Mutating a nanobody against a GreA/GreB family elongation factor

The target, a GreA/GreB family elongation factor from Gammaproteobacteria: MPTLNIIADTPADQERVFFSAWVLLENDKGEELLYRIMGADEFEMDKRYISLDSPLAQALLKKTFADQVQIRNEFQEIQYTVVDIQYGTEFIAD

The starting nanobody, numbered sequentially along its chain: QVQLQESGGGLVQAGGSLRLSCAASGNISKFFAMGWYRQAPGKEREFVAAISRGGYTAYADSVKGRFTISRDNAKNTVYLQMNSLKPEDTAVYYCASLGLKYWGQGTQVTVSS

Co-folded model of the target and the binder:
Amino acid sequence: MPTLNIIADTPADQERVFFSAWVLLENDKGEELLYRIMGADEFEMDKRYISLDSPLAQALLKKTFADQVQIRNEFQEIQYTVVDIQYGTEFIAD
Amino acid sequence: QVQLQESGGGLVQAGGSLRLSCAASGNISKFFAMGWYRQAPGKEREFVAAISRGGYTAYADSVKGRFTISRDNAKNTVYLQMNSLKPEDTAVYYCASLGLKYWGQGTQVTVSS
Repeated sequence: MPTLNIIADTPADQERVFFSAWVLLENDKGEELLYRIMGADEFEMDKRYISLDSPLAQALLKKTFADQVQIRNEFQEIQYTVVDIQYGTEFIAD
Repeated sequence: QVQLQESGGGLVQAGGSLRLSCAASGNISKFFAMGWYRQAPGKEREFVAAISRGGYTAYADSVKGRFTISRDNAKNTVYLQMNSLKPEDTAVYYCASLGLKYWGQGTQVTVSS
């Protein structure tokens, strides 16, 4: 079904994280991590895809540049900062 | 490794202006996203402003309209223009990467009434 979902799939507020966003993160160990938020059926297509249902994707929804999120597991607590957000089929580095 | 060096702090009267600079050296990720943080005596460090690699900016509410962050990628330098300074802006100002791994040594800003 062709749809006008382009607005929903390419949100009007591209300064915030929504479904299909590429999100570049920097953690408190100085590592950069690149993810794309995709559906549960799509995350296996690319190692960088994470499911919308994942804890990290849920924490990132509606966040914007410089916002921080914290993900906890039984051994450690990792803090991430949003450092870039892009929409489209590819993330454009530099 | 990334090294960050702040300059431009000093003593200024309320209502005045200062421009802070943060010279970055090092590698690859040094241009991604940078920010300014500040810490007043007896208080926790707080976010002031950030700028992305592409020039997108964010500001703490307390400084919006008075402070402007900018970057000059050719000089590997980030600036914080501070106008209409208030005594409440007195703090040590730190340049940092937004992941908070890399920090400068800090530069003191003192605003007298």

All structures and binding outcomes here are computed predictions, and none has been measured experimentally.

1. The binder's CDR3 residue Gly99 only grazes the target around Glu26 and Thr81. Could you check whether Gly99→Ser gives the target a stronger partner? No, a weaker one is predicted. Serine packs against Glu26, but this loop position may need glycine's compactness or flexibility.

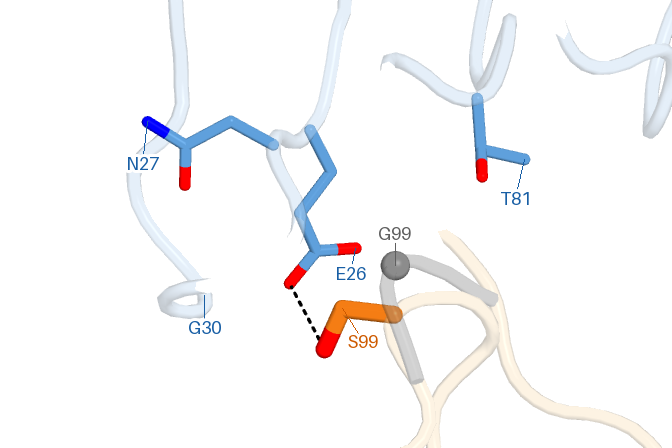
Gly99→Ser near the target's Glu26 and Thr81, with the old side chain gray, the new one orange and target residues blue. Only one of the repeated predictions is pictured each time, with dashes for its possible hydrogen bonds; the text counts only contacts that most of the models share.

2. In CDR2, Tyr56 lies against the target's Glu15 and Phe65 and hydrogen-bonds to Glu15. Can I order Tyr56→Lys without worrying about losing binding? Yes, predicted binding improves, and this becomes the current lead. Lysine keeps only the Phe65 contact, so contacts don't explain the gain, though positive charge may suit the acidic surroundings.

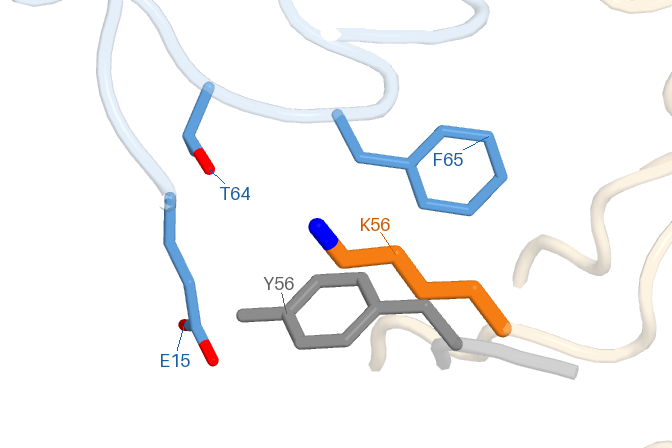
Tyr56→Lys beside the target's Glu15 and Phe65.

3. Lys56 now rests on the target's Phe65. Could you say whether Lys56→Arg is a favourable change? It is predicted to be neutral, so lysine stays. Arginine keeps that contact and adds salt bridges to the target's Glu15 and Asp84, suggesting that either long, positive side chain serves.

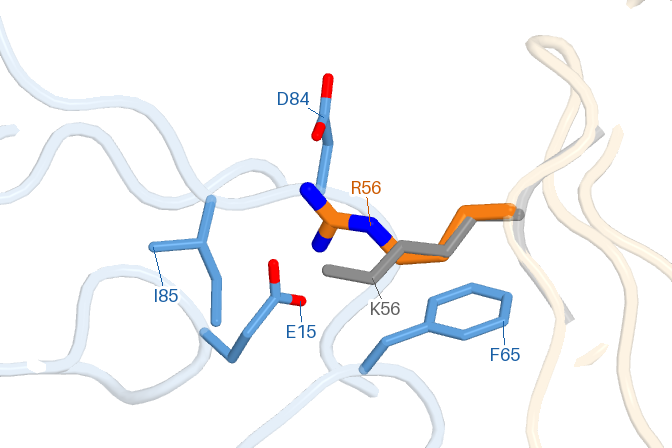
Lys56→Arg with the target's Glu15, Phe65 and Asp84.

4. In CDR2, Ala50 sits against the target's Phe65, while Arg53 just brushes its Asp94. What verdict would you give Ala50→Phe/Arg53→Lys? Unfavourable; predicted binding falls sharply. The binder shifts, Phe50 meeting the target's Ala66, Thr81 and Val83 while Lys53 makes little contact. Despite new contacts elsewhere, the binder's Ser52, Lys56 and Leu98 all leave Phe65. Crowding by the ring is plausible, though neither mutation is tested alone.

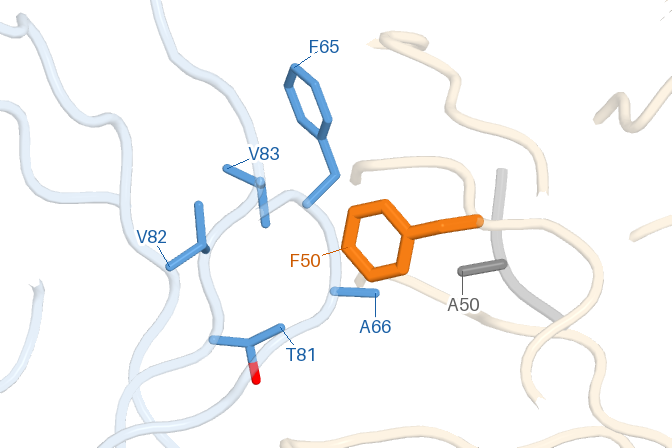
Ala50→Phe among the target's Phe65, Ala66, Thr81 and Val83.

5. Ala33 in CDR1 and Ser52 in CDR2 both touch the target's Phe65, and Ala33 also meets its Val83. Would you tell me whether Ala33→Val/Ser52→Glu binds more tightly or more loosely than the current lead? Far more loosely, by prediction. No reliable bound arrangement emerges. Added bulk or negative charge near the target's Asp84 could be responsible.

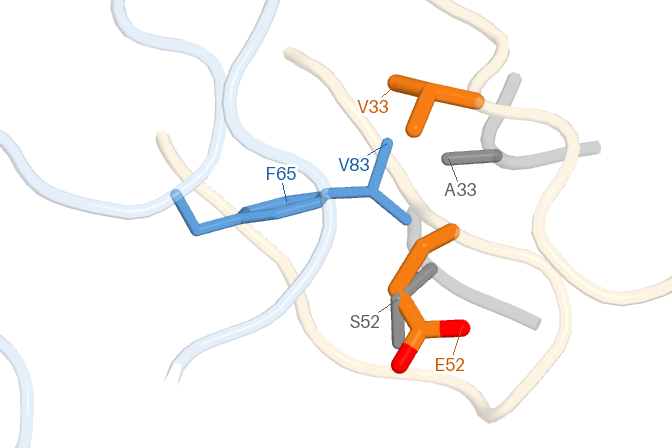
Ala33→Val/Ser52→Glu with the target's Phe65 and Val83.

6. Does Ala33→Ile, at that same contact with the target's Phe65 and Val83, confer improved recognition? No, predicted recognition is much worse. Isoleucine keeps both contacts, but the binder's Leu98 loses the target's Phe65 and its Lys101 loses the target's Gly30. The branched side chain probably props the surfaces apart.

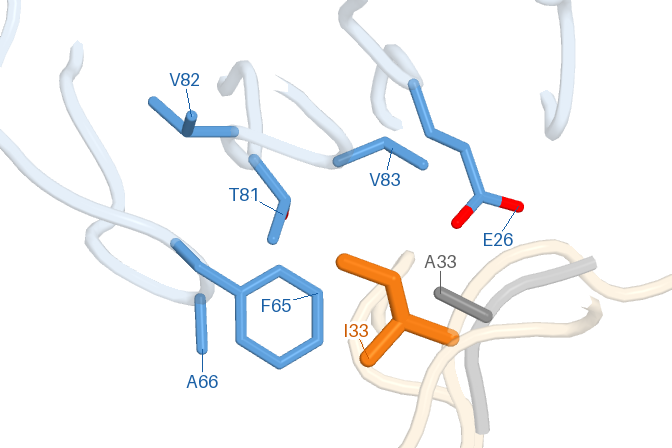
Ala33→Ile facing the target's Phe65 and Val83.

7. In the current lead, Gly99's backbone hydrogen-bonds to the target's Glu26, and neighbouring Leu100 skims its Gln68 and Gln79. Does Gly99→Ser/Leu100→Tyr make a stronger partner? No, a much weaker one is expected. Ser99 hydrogen-bonds to Glu26 and Tyr100 to Gln68, but the binder's Leu98 loses its backbone bond to the target's Thr81, and its Phe47 and Lys101 lose packing. The new bonds seem to cost the loop its fit.

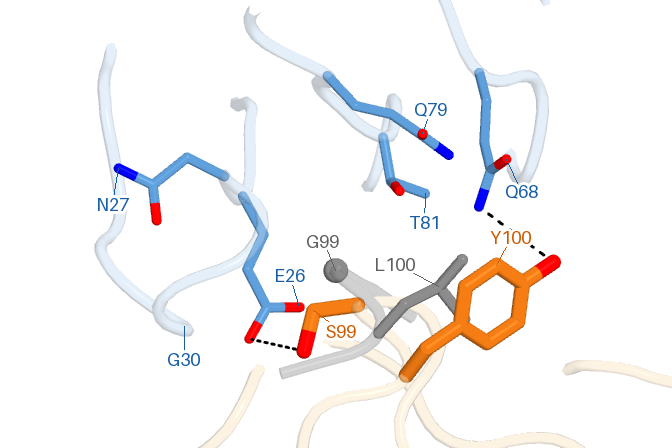
Gly99→Ser/Leu100→Tyr near the target's Glu26, Gln68 and Thr81.

8. Gly54 in CDR2 hardly reaches the target's Asp94, and Leu100 only skims its Gln68 and Gln79. Can I order Gly54→Arg/Leu100→Arg without losing binding? Yes, modelled binding improves, and both carry forward into the current lead. Arg54 forms a salt bridge with the target's Asp84 and leans on its Gln86, while Arg100 hydrogen-bonds to Gln68. Long side chains apparently reach polar partners here, though either could account for the gain.

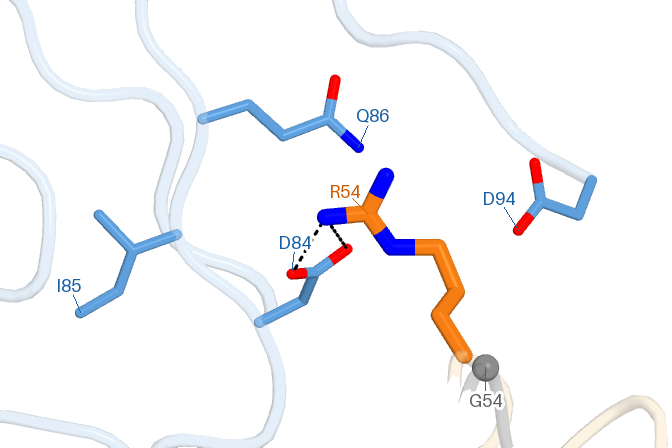
Gly54→Arg with the target's Asp84, Gln86 and Asp94.

9. Phe32 in CDR1 lies against the target's Glu26, and Arg54 engages its Asp84 and Gln86. Is Phe32→Tyr/Arg54→Ile a favourable change? No, the prediction is unfavourable. Both new residues make only glancing contact. Losing the salt bridge, the ring's packing or both probably explains the drop.

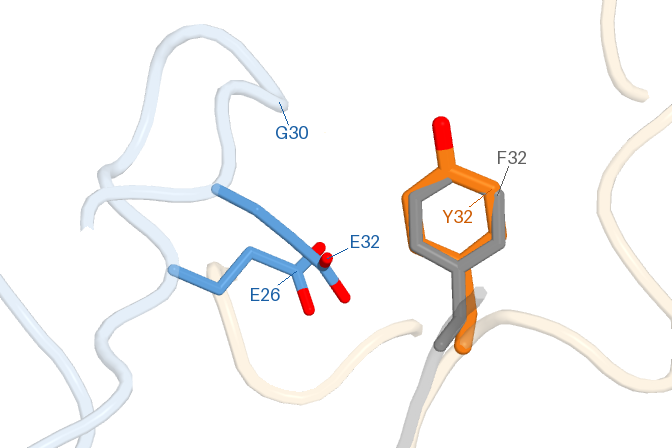
Phe32→Tyr near the target's Glu26, Gly30 and Glu32.

10. What is your verdict on Phe32→Asp, which replaces the ring resting on the target's Glu26? Unfavourable; computed binding goes down. Aspartate gives up that packing and brings a negative charge close to the target's Glu32, which likely repels it.

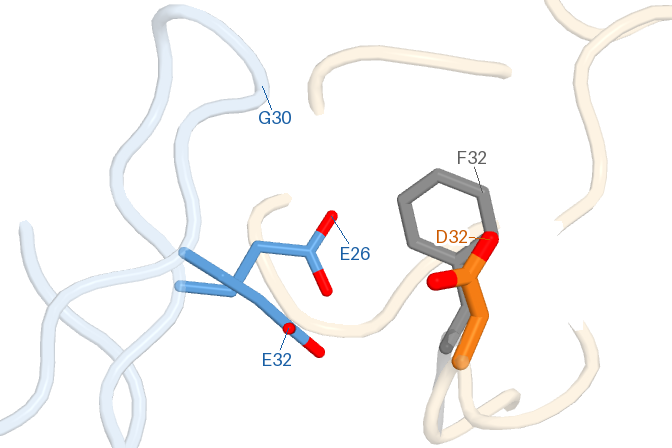
Phe32→Asp near the target's Glu26 and Glu32.

11. Phe32 rests on the target's Glu26, which Gly99 only grazes in this model. Does Phe32→Lys/Gly99→Leu bind more tightly or more loosely? Much more loosely, the prediction says. Lys32 forms a salt bridge with the target's Glu32, and Leu99 presses on its Glu26, Asn27 and Thr81. However, the binder's Leu98 and Arg100 lose their hydrogen bonds and its Lys101 leaves the target's Lys29, suggesting a disturbed CDR3.

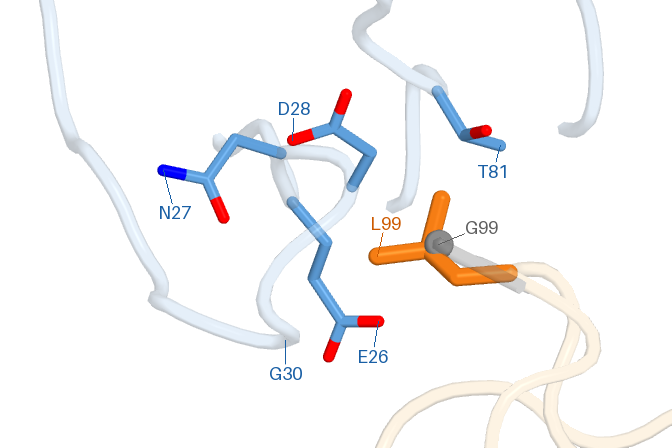
Gly99→Leu with the target's Glu26, Asn27 and Thr81.

12. Ala50 touches the target's Phe65. Does Ala50→Val improve recognition? No, modelled recognition worsens greatly. Valine still meets Phe65, but the binder's Ala33 no longer does, and its Leu98 loses the backbone bond to the target's Thr81. Even two extra carbons seem too many here.

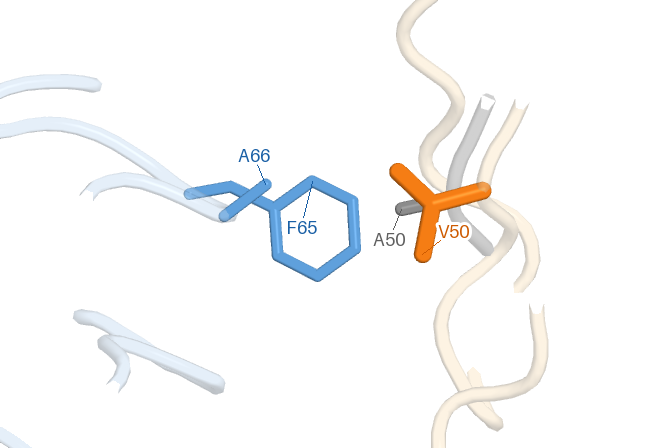
Ala50→Val beside the target's Phe65 and Ala66.

13. Ser52 contacts the target's Phe65, and CDR3's Lys101 lies along its Lys29 and Gly30. Could you check whether Ser52→Tyr/Lys101→Val makes a stronger partner? No, a far weaker one is predicted. The model cannot place the binder with confidence, so contacts offer no explanation. Tyrosine may be too bulky, or valine too short.

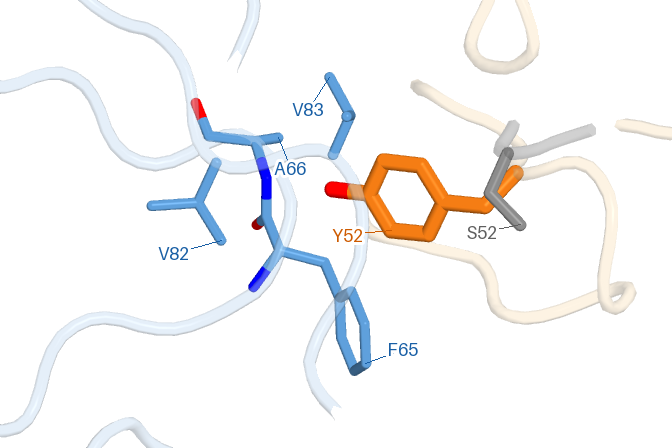
Ser52→Tyr near the target's Phe65 and Val83.

14. Leu98 in CDR3 nestles against the target's Phe65, Ala66 and Thr81, with a backbone hydrogen bond to Thr81. Can I safely order Leu98→Met? Yes, predicted binding holds steady, though leucine is retained. Methionine trades Phe65 for the target's Val83 and keeps the rest, while the binder's Phe31 gains contact with the target's Glu26. A similarly sized hydrophobic chain seems to do equally well.

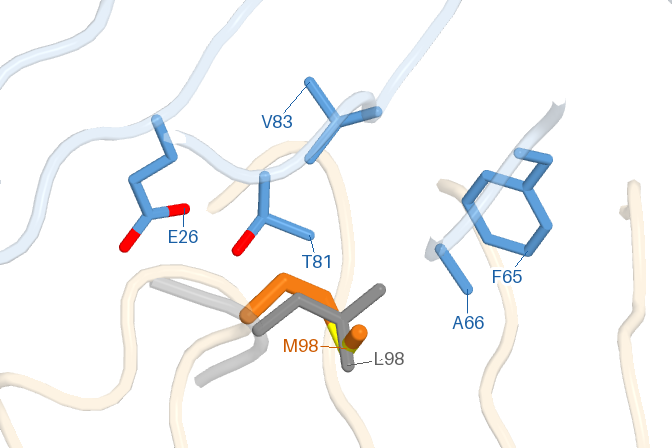
Leu98→Met among the target's Phe65, Ala66, Thr81 and Val83.

15. Ser52 sits on the target's Phe65, and Arg54 pairs with its Asp84. Could you say whether Ser52→Tyr/Arg54→Trp is favourable? No, it is computed to be strongly unfavourable, with no dependable bound structure. Tyr52 is common to this trial and trial 13, which casts suspicion on its size, but tryptophan also removes the charge at 54.

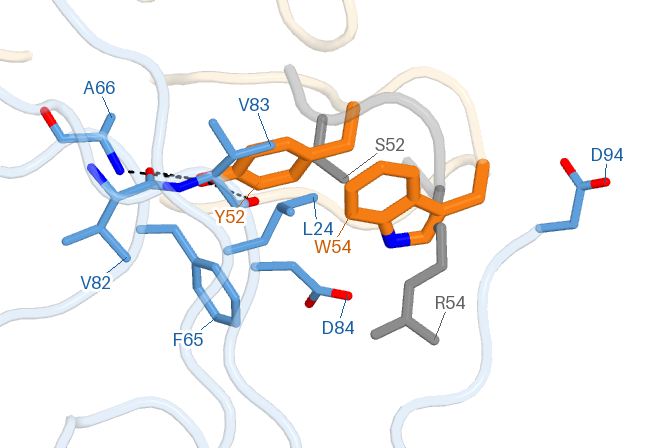
Ser52→Tyr/Arg54→Trp near the target's Phe65, Val83 and Asp84.

16. Ala50 meets the target's Phe65, whereas Arg53 has no consistent contact. What verdict does Ala50→Met/Arg53→Thr earn? Unfavourable; predicted binding drops steeply, and the binder's placement is uncertain. Since valine alone was costly at 50, methionine's bulk is the likelier cause, although the lost charge could contribute.

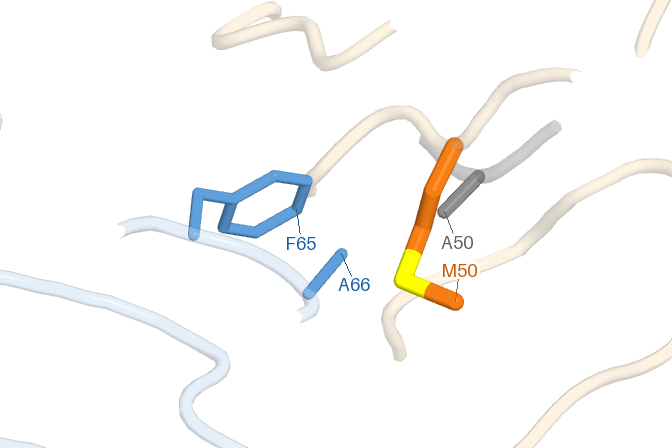
Ala50→Met beside the target's Phe65 and Ala66.

17. Ser52 lies against the target's Phe65. Would you tell me whether Ser52→Asn binds more tightly or more loosely? More tightly, by prediction, making this the current lead. Asparagine keeps Phe65 and hydrogen-bonds to the target's Asp84 and Val83 backbone, while the binder's Phe31 settles onto the target's Glu26 and Gly30. A compact, neutral amide apparently reaches the strand without crowding it.

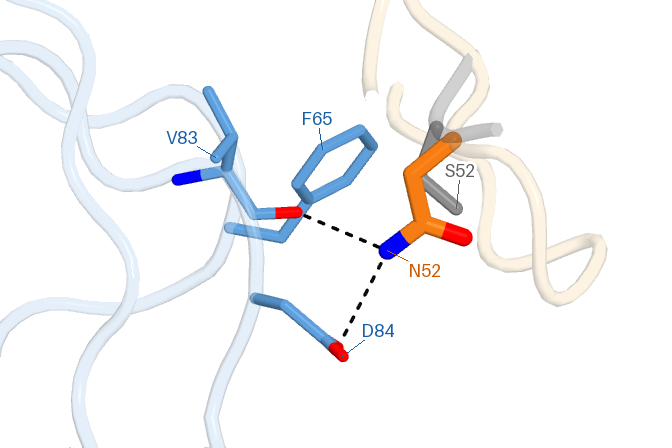
Ser52→Asn with the target's Phe65, Val83 and Asp84.

18. Gly99 hydrogen-bonds through its backbone to the target's Glu26. Does Gly99→Lys improve recognition? No, expected recognition is far worse. Lysine lies on the target's Glu26 and Gly30, the binder's Phe31 loses both, and its Phe32 loses a backbone bond to the target's Glu32. Every replacement tried here accompanies a predicted loss, suggesting little room for a side chain.

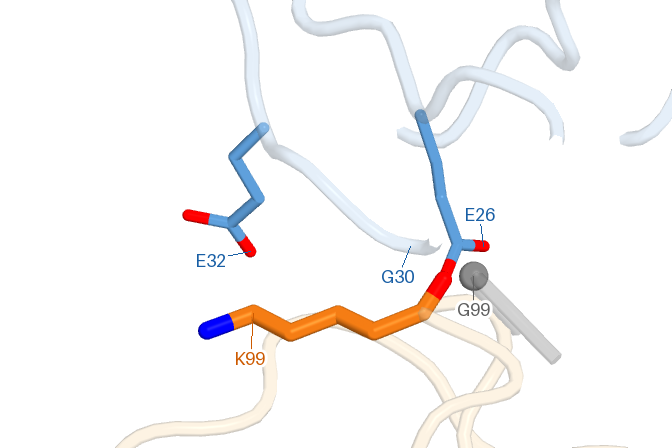
Gly99→Lys near the target's Glu26, Gly30 and Glu32, with the old binder overlaid on the new pose.

19. Leu98 contacts the target's Phe65, Ala66, Thr81 and Val83, while Tyr102 in CDR3 only brushes its Gly30. Does Leu98→Phe/Tyr102→Trp give a stronger partner? No, a much weaker one is modelled. Phe98 keeps leucine's contacts and adds the target's Glu26, and Trp102 finds no stable partner. The binder's Phe31 and Phe32 lose packing, so either larger residue may be displacing CDR1.

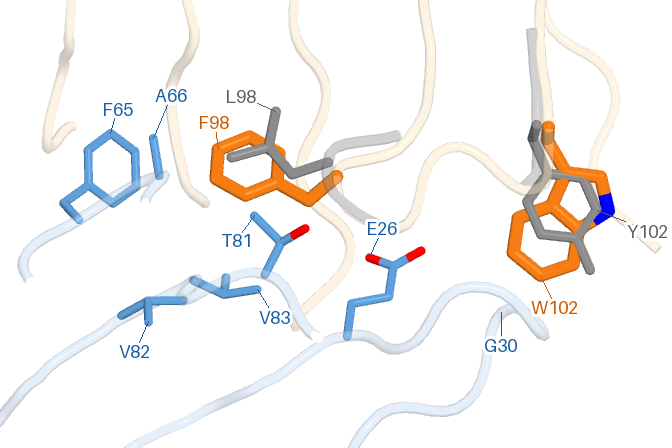
Leu98→Phe/Tyr102→Trp with the target's Glu26, Gly30, Phe65 and Thr81.

The best design comes from trial 17 and carries Ser52→Asn/Gly54→Arg/Tyr56→Lys/Leu100→Arg. It is predicted to bind far better than the starting nanobody, with a confidently modelled interface.

Its sequence: QVQLQESGGGLVQAGGSLRLSCAASGNISKFFAMGWYRQAPGKEREFVAAINRRGKTAYADSVKGRFTISRDNAKNTVYLQMNSLKPEDTAVYYCASLGRKYWGQGTQVTVSS

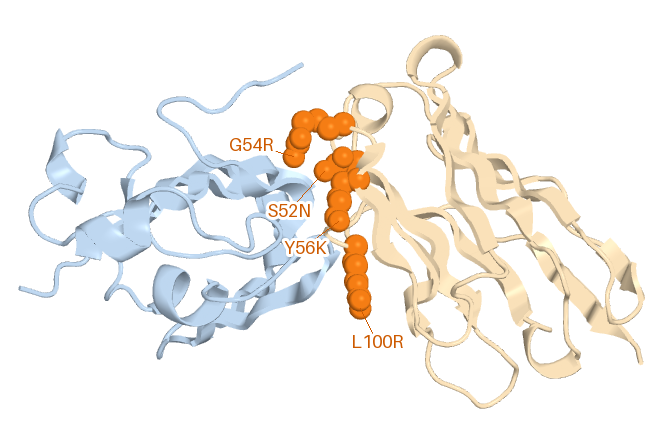
The whole final complex, with the target pale blue, the binder pale orange and side chains differing from the start as orange spheres.

What does this target want from a binder? The predictions favor a close fit around its Phe65, Ala66, Thr81 and Val83. On the binder, that means alanine at 33 and 50, leucine or methionine at 98 with its backbone bond to Thr81, and asparagine at 52. Glycine is favored at 99 and phenylalanine at 32, while the binder's Phe31, Phe47, Ala58, Ser97 and Lys101 supply further contacts.

Around this core, they favor long, positive binder side chains: lysine or arginine at 56 near the target's Glu15, and the jointly tested arginines at 54 and 100, facing its Asp84 and Gln68. They disfavor added bulk at binder positions 33, 50 and 99, negative charge at 32 and, less certainly, large rings at 52 and 98. A new contact seldom pays when it unseats existing ones.